Side-chain edits at the interface of a minibinder with a bacterial DUF3368 protein

The starting design was a helical minibinder of 63 residues, modelled with its second, third and fourth helices and one loop lying against a bacterial DUF3368 domain-containing protein. Every statement about binding derives from a computed assessment of the interface, and the structures were likewise predicted rather than measured.

Target sequence: MIIVSDSSPLISLSLISKLDLLTKIFSNIYIPAAVYNEITTPGKPYSKILSEFASGKTKSVKNKLSVSVLSKDLDNGEAEAIVLALENNIIRILIDEHKGRNIARANGLIPIGSLGILLRAKELKYIKEVKPYLDKLIQVKFRVSQSLYRKVLGYANELE

Starting binder sequence: MEKVERFLKELKEEDPEAYEELMRVFPGQPITEDLVKEFFILHFVNEPSEESNELFLKFLKER

Structure prediction before any mutation:
């Protein structure tokens, strides 16, 4: 299973020390050049870890015009992720932001979120419980509404 | 297979937009239990309706 990744899921999983889940679930991970530049911004706590993770995974988009068109509605990382996925016939895109997910879906892609990675990891038995990592995501300011928190734990069968 | 067919029938009745999205995401292939799980588990940022959420919770608990 191959995936193209936007910045937010990489940063979030890095901050909770679960970036390794991505290599366990997906056989290949492509990182657009704009995403690489964002996740390796100097002075960020995740920069060194994500620079090492991204080594050998960074890909350049060929269709620069399509990126320019999408960048009117999306940030450059999201636009490059969508175009890179389409160029390589990769249907899965790792992206958390709502507008980016909607545009990806409108282009026939399957958006996958960071919370979905935690749930899949438990289903595949790579983690024992979702709740500790979900709580860590909230501590690093990943936005999770109370309704979404309960839905995630419900799907994981971890509601008290 | 019967479990998935019942789920898809109920989903189409209760949340036709979610049904159409599921069918669009996996075109031209049989919908398996794993694909139903992939759709609902990995598509959380799209937050299914309360009807679809309850149907999926029932699906997860069904033997």
């Amino acid at each position: 299973m191959i995936i193209v990744s936007d910045s937010s899921p990489l940063i979030s999983l890095s901050l909770i020390s679960k970036l390794d889940l991505l290599t366990k679930i997906f056989s290949n991970i492509y990182i657009p050049a704009a995403v690489y530049n964002e996740i390796t911004t100097p002075g960020k706590p995740y920069s060194k870890i994500l620079s090492e993770f991204a080594s050998g995974k960074t890909k350049s988009v060929k269709n620069k015009l399509s990126v320019s068109v999408l960048s009117k509605d999306l940030d450059n990382g999201e636009a490059e992720a969508i175009v890179l996925a389409l160029e390589n016939n990769i249907i899965r895109i790792l992206i958390d932001e709502h507008k980016g997910r909607n545009i990806a879906r409108a282009n026939g892609l399957i958006p996958i979120g960071s919370l979905g990675i935690l749930l899949r990891a438990k289903e595949l038995k790579y983690i024992k419980e979702v709740k500790p990592y979900l709580d860590k995501l909230i501590q690093v300011k990943f936005r999770v509404s109370q309704s979404l928190y309960r839905k995630v734990l419900g799907y994981a069968n971890e509601l008290e | 297979m019967e479990k998935v067919e019942r789920f898809l029938k109920e989903l189409k009745e209760e949340d036709p937009e979610a049904y159409e999205e599921l069918m669009r995401v996996f075109p031209g292939q049989p919908i398996t239990e794993d694909l139903v799980k992939e759709f609902f588990i990995l598509h959380f940022v799209n937050e299914p309706s309360e009807e679809s959420n309850e149907l999926f919770l029932k699906f997860l608990k069904e033997r």

From the binder's second helix, Glu21 formed a salt bridge with target Arg105, and Val25 rested on target Ile110. The third helix laid Ile41, Leu42 and His43 across target Leu119, Ile112 and Ile110, respectively. In the following loop, binder Phe44 sat among target Leu119, Leu148, Lys151, Val152 and Tyr155, and the fourth helix gathered Asn53, Phe56, Leu57 and Leu60 around that same tyrosine. Each variant was made from, and compared with, the best design so far, termed the reference.

Arginine in place of binder Phe40 made for a worse predicted binder. The phenylalanine, in the third helix, had only grazed target Tyr155, and the variant could not be placed reliably. So marginal a contact does little to explain the loss.

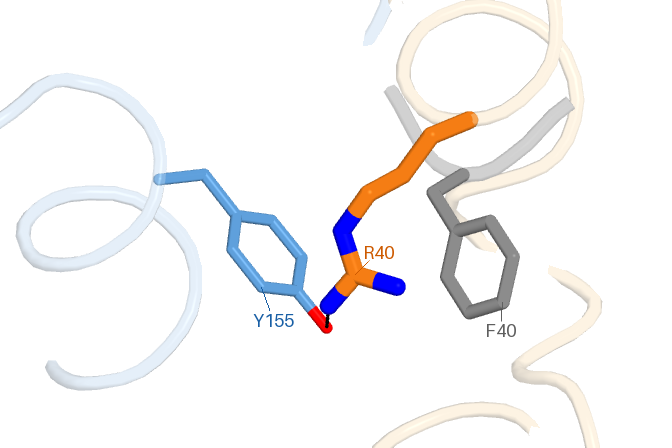
Arginine in place of binder Phe40 near target Tyr155, with the old side chain gray, the new one orange and the target's residues blue. Dashes in these pictures mark polar contacts in a single prediction; the text counts only contacts that most of the models share.

With proline in place of binder His43, the computed result was a loss of binding relative to the reference. The histidine had leaned on target Ile110, and no dependable pose emerged for its replacement. Proline lacks a backbone amide hydrogen and may have distorted the end of the third helix.

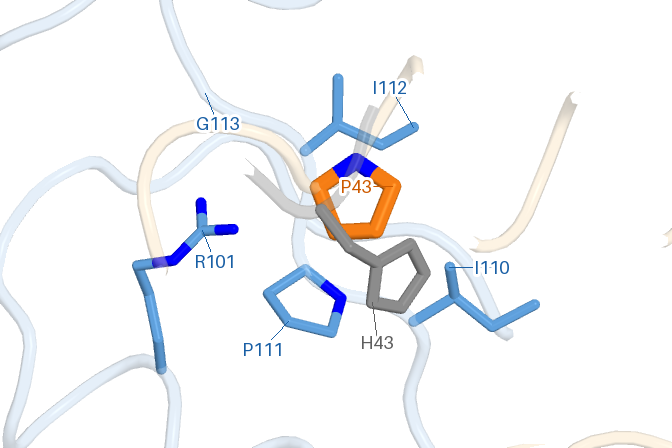
Proline in place of binder His43, with target Arg101, Ile110, Pro111 and Ile112.

The effect of glutamine in place of binder Asn53, together with tryptophan in place of Leu57, was to reduce predicted binding. Both original fourth-helix residues had touched target Tyr155, with the asparagine hydrogen-bonding to it and also meeting target Lys151. The larger side chains may have crowded the tyrosine, although their positions were uncertain.

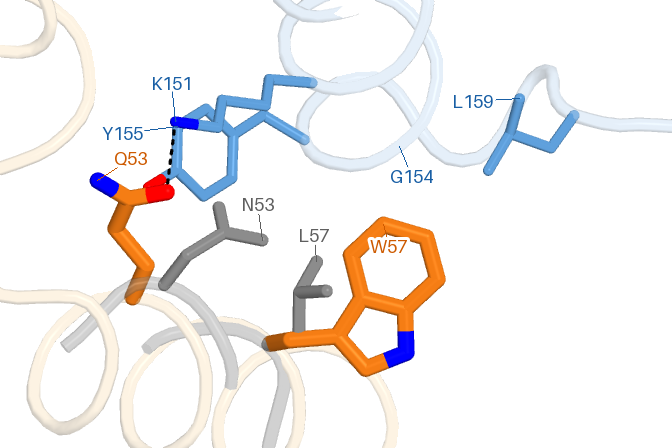
Glutamine and tryptophan in place of binder Asn53 and Leu57, with target Lys151, Gly154 and Tyr155.

The variant with histidine in place of binder Phe40 and lysine in place of Glu50 lost predicted affinity. Glu50, in the fourth helix, had paired with target Lys151, so reversing its charge plausibly turned attraction into repulsion. The model gave no firm arrangement, and the histidine's share near target Tyr155 could not be separated.

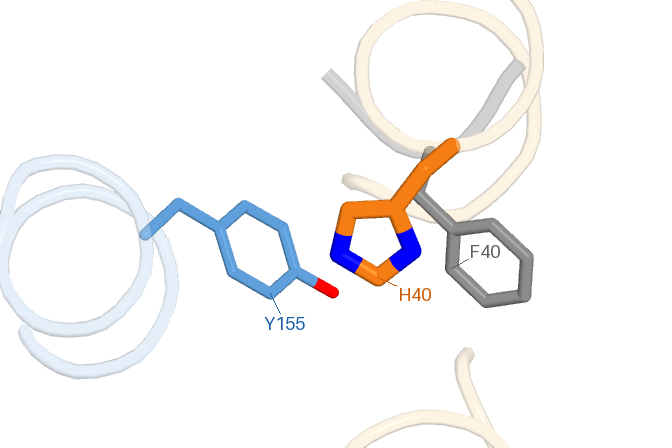
Histidine in place of binder Phe40, beside target Tyr155.

Proline in place of binder Glu38, combined with lysine in place of Phe44, underperformed the reference in predicted binding. The edits removed a salt bridge to target Arg92 and an aromatic ring lodged in a largely nonpolar patch. No trustworthy complex resulted; a disrupted helix or a poorly solvated charge could each have contributed.

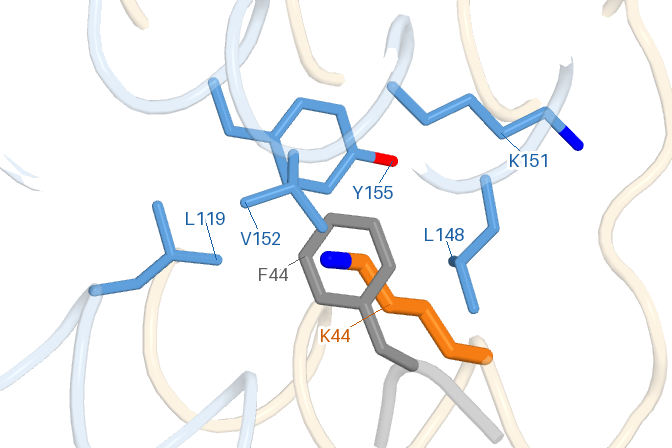
Lysine in place of binder Phe44, laid onto the earlier design's pose, with target Leu119, Leu148, Lys151, Val152 and Tyr155.

Lysine in place of binder Ile41 was predicted to render the binder less potent. The isoleucine had made a hydrophobic contact from the third helix to target Leu119. In this background a flexible, charged side chain apparently did not make up for it, though the lysine's own contacts could not be established.

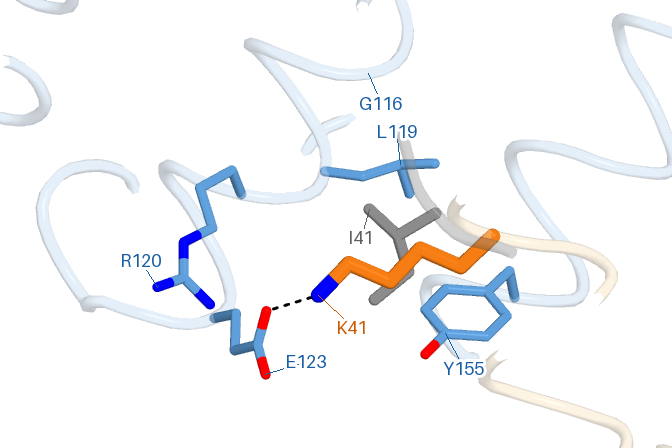
Lysine in place of binder Ile41, with target Leu119, Arg120, Glu123 and Tyr155.

Methionine in place of binder Arg24, with asparagine in place of Glu47, made for weaker modelled binding. Arg24, in the second helix, had only brushed target Gly108 and Leu109, while Glu47 in the loop had no lasting partner. With the variant's placement unresolved, the contacts offered no explanation.

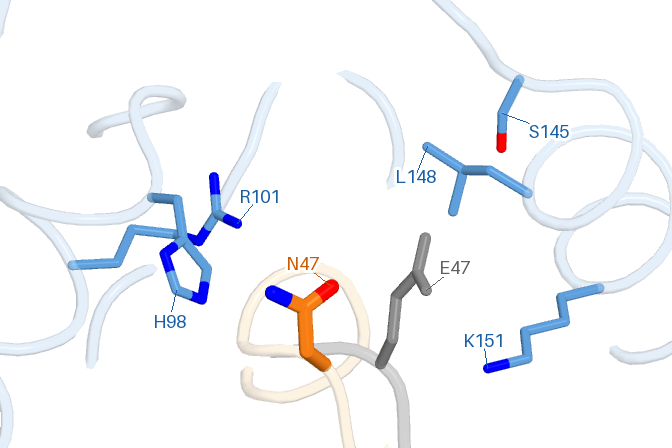
Asparagine in place of binder Glu47, with target His98, Arg101, Leu148 and Lys151.

When methionine in place of binder Arg24 was examined alone, the result was again a predicted loss. That edit therefore sufficed to do harm. Methionine cannot donate side-chain hydrogen bonds to the nearby target backbone as arginine can, but the faint original contact and uncertain new pose left this a conjecture.

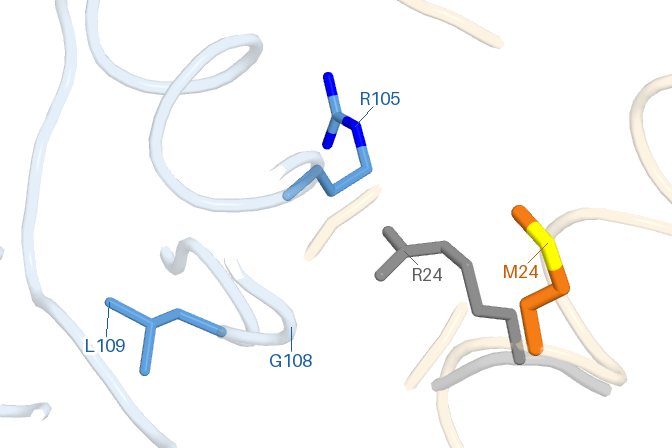
Methionine in place of binder Arg24, with target Arg105, Gly108 and Leu109.

Aspartate in place of binder Ile41 and tryptophan in place of Phe56 together reduced computed binding. The original residues had lain against target Leu119 and Tyr155, respectively, and the variant found no well-defined seat. Aspartate may have been repelled by nearby target Glu123, or the indole may have been too bulky.

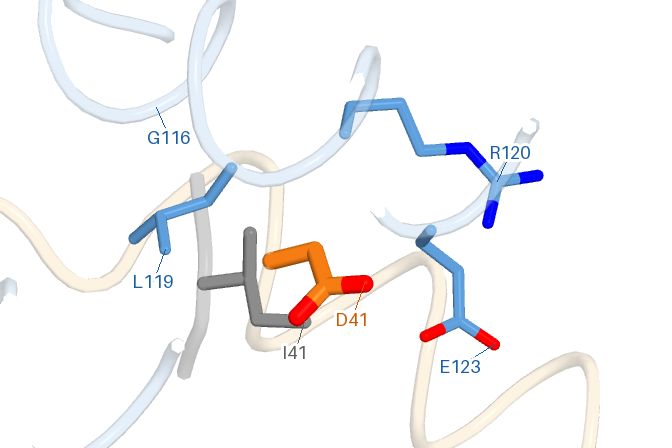
Aspartate in place of binder Ile41, with target Gly116, Leu119, Arg120 and Glu123.

The variant with lysine in place of binder Ile41 and tyrosine in place of His43 gained greatly in predicted affinity. Lys41 kept the contact with target Leu119, formed a salt bridge with target Glu123, and both touched target Tyr155 and hydrogen-bonded to its backbone. Whereas the histidine had met only target Ile110, Tyr43 spread over target Arg92, Ile110 and Ile112 and hydrogen-bonded to the arginine. Elsewhere, binder Arg24 gained a hydrogen bond to the backbone of target Leu109, and binder Phe40 and Val45 settled against target Tyr155 and Leu115, respectively.

Because the lysine alone had been unfavorable, adding the tyrosine made the difference, perhaps by seating the helix so that the lysine could reach its partners. Tyrosine was not tried alone, so the lysine's contribution remained unknown. Both edits were carried forward in the new reference.

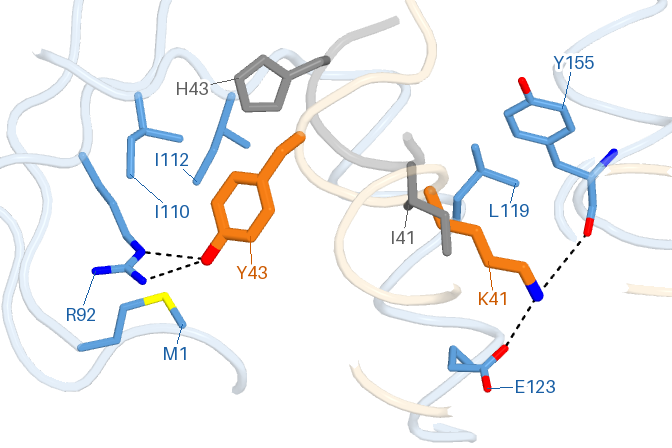
Lysine and tyrosine in place of binder Ile41 and His43, with target Arg92, Ile110, Ile112, Leu119, Glu123 and Tyr155.

Histidine in place of binder Leu42 fell far short of this reference in predicted binding. The leucine had fitted from the third helix against target Ile112, Gly116, Ile117 and Arg120. A polar, flat ring probably suited this mostly nonpolar surface poorly, although the variant could not be positioned with confidence.

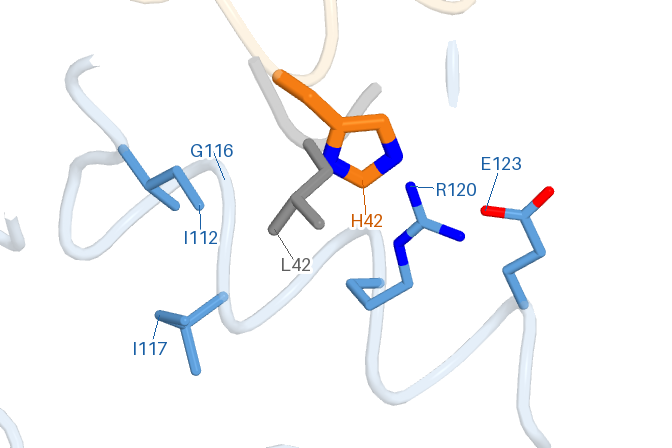
Histidine in place of binder Leu42, with target Ile112, Gly116, Ile117 and Arg120.

Aspartate in place of binder Tyr43 was expected to leave the binder far less potent. A carboxylate might in principle pair with target Arg92, but no convincing pose appeared. The short, charged side chain presumably could not cover target Ile110 and Ile112 as the ring had.

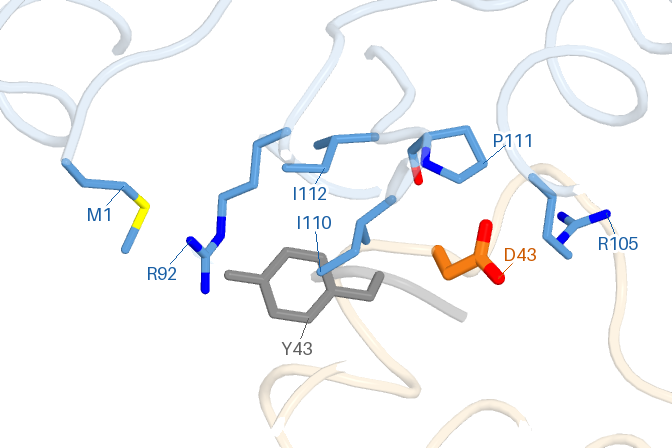
Aspartate in place of binder Tyr43, with target Arg92, Ile110 and Ile112.

Aspartate in place of binder Tyr43, now with glutamine in place of Glu47, made for a far worse predicted binder. In the reference, Glu47 formed salt bridges with target Arg101 and Arg105, which a neutral amide cannot retain. The pose was again doubtful, and since aspartate alone had caused a large loss, the cost of glutamine was unknown.

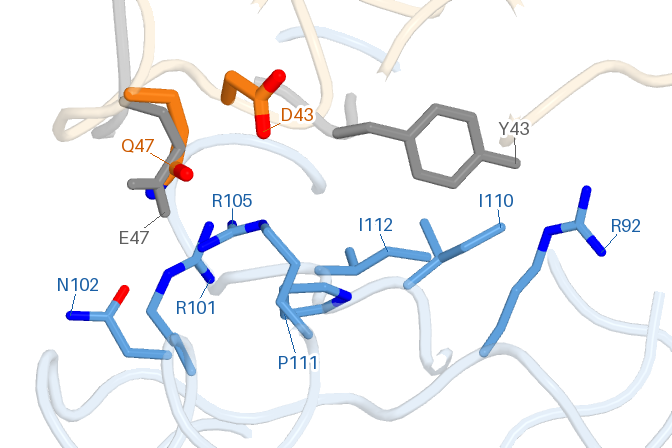
Aspartate and glutamine in place of binder Tyr43 and Glu47, laid onto the earlier design's pose, with target Arg92, Arg101, Arg105 and Ile110.

For lysine in place of binder Arg24 with isoleucine in place of Glu38, the computed result was a large loss of binding. Arg24 had hydrogen-bonded to the backbone of target Gly108 and Leu109, despite the like charge of target Arg105 nearby, while Glu38 in this reference paired with target Arg120. Lysine offers fewer hydrogen-bond donors and isoleucine no charge, so either edit may have contributed; the new contacts were indeterminate.

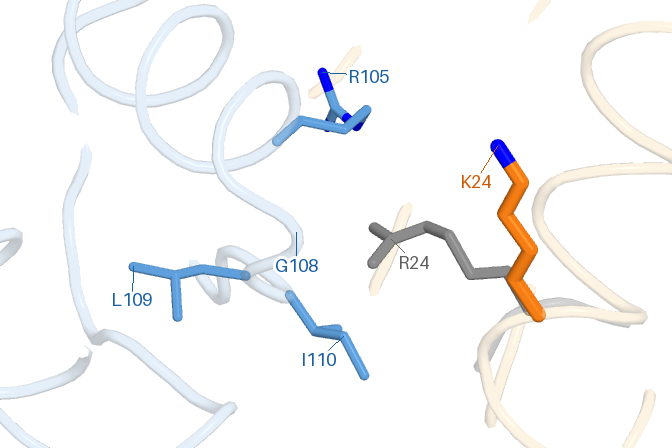
Lysine in place of binder Arg24, laid onto the earlier design's pose, with target Arg105, Gly108 and Leu109.

The effect of tryptophan in place of binder Pro48 and valine in place of Phe56 was to reduce predicted binding sharply. The proline had rested on target Lys151 and the phenylalanine on target Tyr155. A less constrained loop or thinner cover over the tyrosine might account for this, but no reliable structure distinguished them.

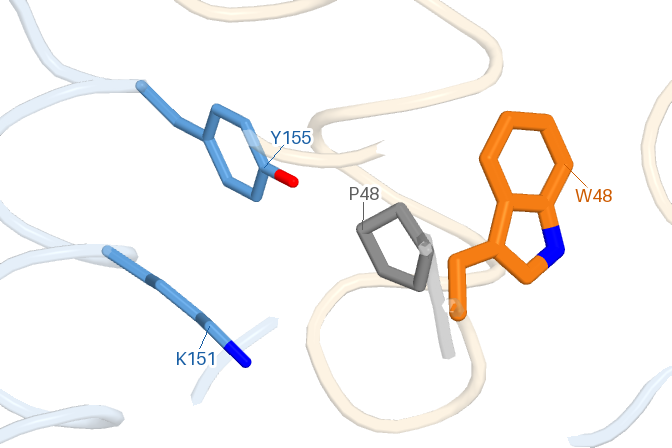
Tryptophan in place of binder Pro48, with target Lys151 and Tyr155.

The variant with tyrosine in place of binder Leu60 lost much of its predicted affinity. The leucine had met target Tyr155 from near the end of the fourth helix. The variant's binding mode was unclear, but a longer, rigid, hydroxyl-bearing side chain may not have fitted there.

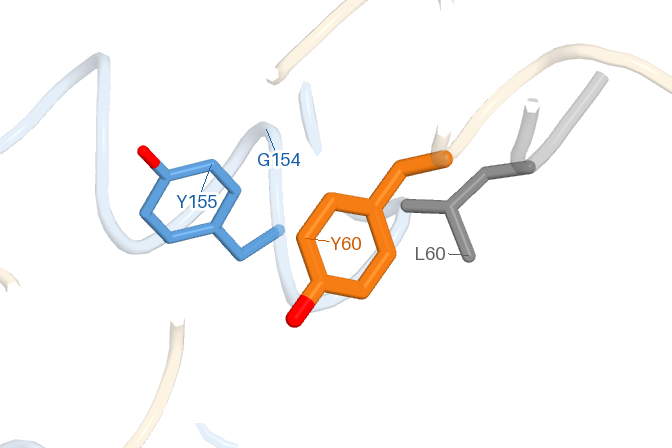
Tyrosine in place of binder Leu60, with target Gly154 and Tyr155.

Glutamine in place of binder Asn46 outperformed the reference in predicted binding. The asparagine, in the loop, had lain against target Arg101. Glutamine instead hydrogen-bonded to target Asp96 and to the backbone of target Ser114 and Leu115, while nestling against Gly113 and Leu115 of the same stretch. Its extra methylene probably brought the amide within reach of these partners. Binder Glu47 also gained a backbone hydrogen bond to target Lys151, whereas binder Phe40 and Pro48 lost their contacts with target Tyr155 and Lys151, respectively. The edit was kept.

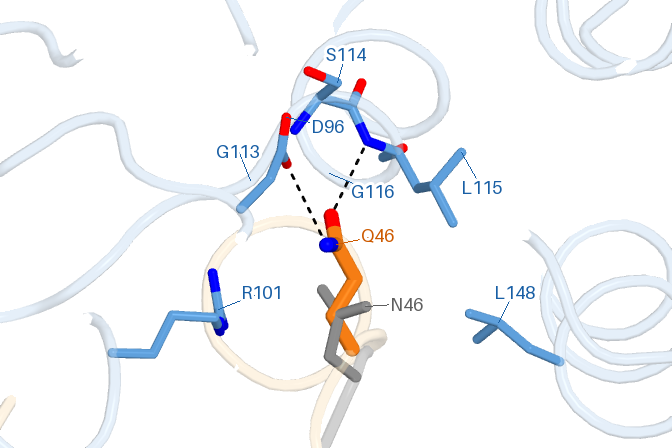
Glutamine in place of binder Asn46, with target Asp96, Arg101, Gly113, Ser114 and Leu115.

The best design overall thus carried Lys41, Tyr43 and Gln46. It was predicted to bind far better than the starting design, through a confidently modelled interface.

Final binder sequence: MEKVERFLKELKEEDPEAYEELMRVFPGQPITEDLVKEFFKLYFVQEPSEESNELFLKFLKER

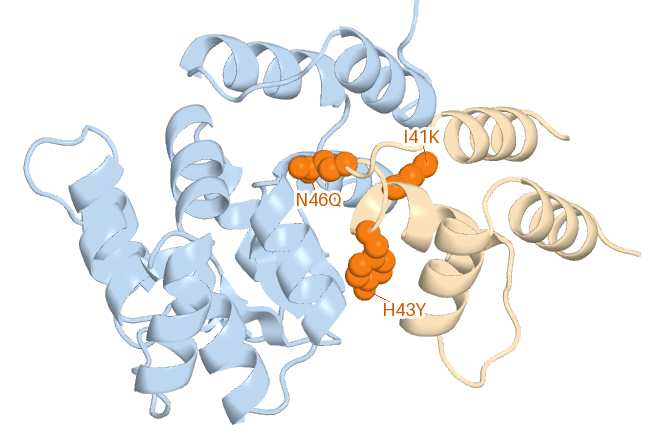
The whole final complex, with the target pale blue, the binder pale orange and the side chains that differ from the start as orange spheres.

The predictions favored nonpolar packing joined to well-placed polar groups. In the binder's third helix, this meant leucine at 42 against target Ile112 and Gly116, tyrosine at 43 across target Arg92, Ile110 and Ile112, and, only in company with that tyrosine, lysine at 41 spanning target Leu119 and Glu123. In the loop, they favored a long amide at 46 reaching target Asp96 and the neighboring backbone. Binder Val45, Asn53, Phe56, Leu57 and Leu60 surrounded target Tyr155, binder glutamates at 21, 38 and 47 met the target's arginines, and binder Arg24 held the backbone of target Gly108 and Leu109.

Among single edits to the binder, the predictions disfavored methionine at 24, arginine at 40, unaccompanied lysine at 41, histidine at 42, proline or aspartate at 43, and tyrosine at 60. Removing salt-bridging glutamates or resizing binder residues 53, 56 and 57 also appeared best avoided, although that evidence came only from paired edits.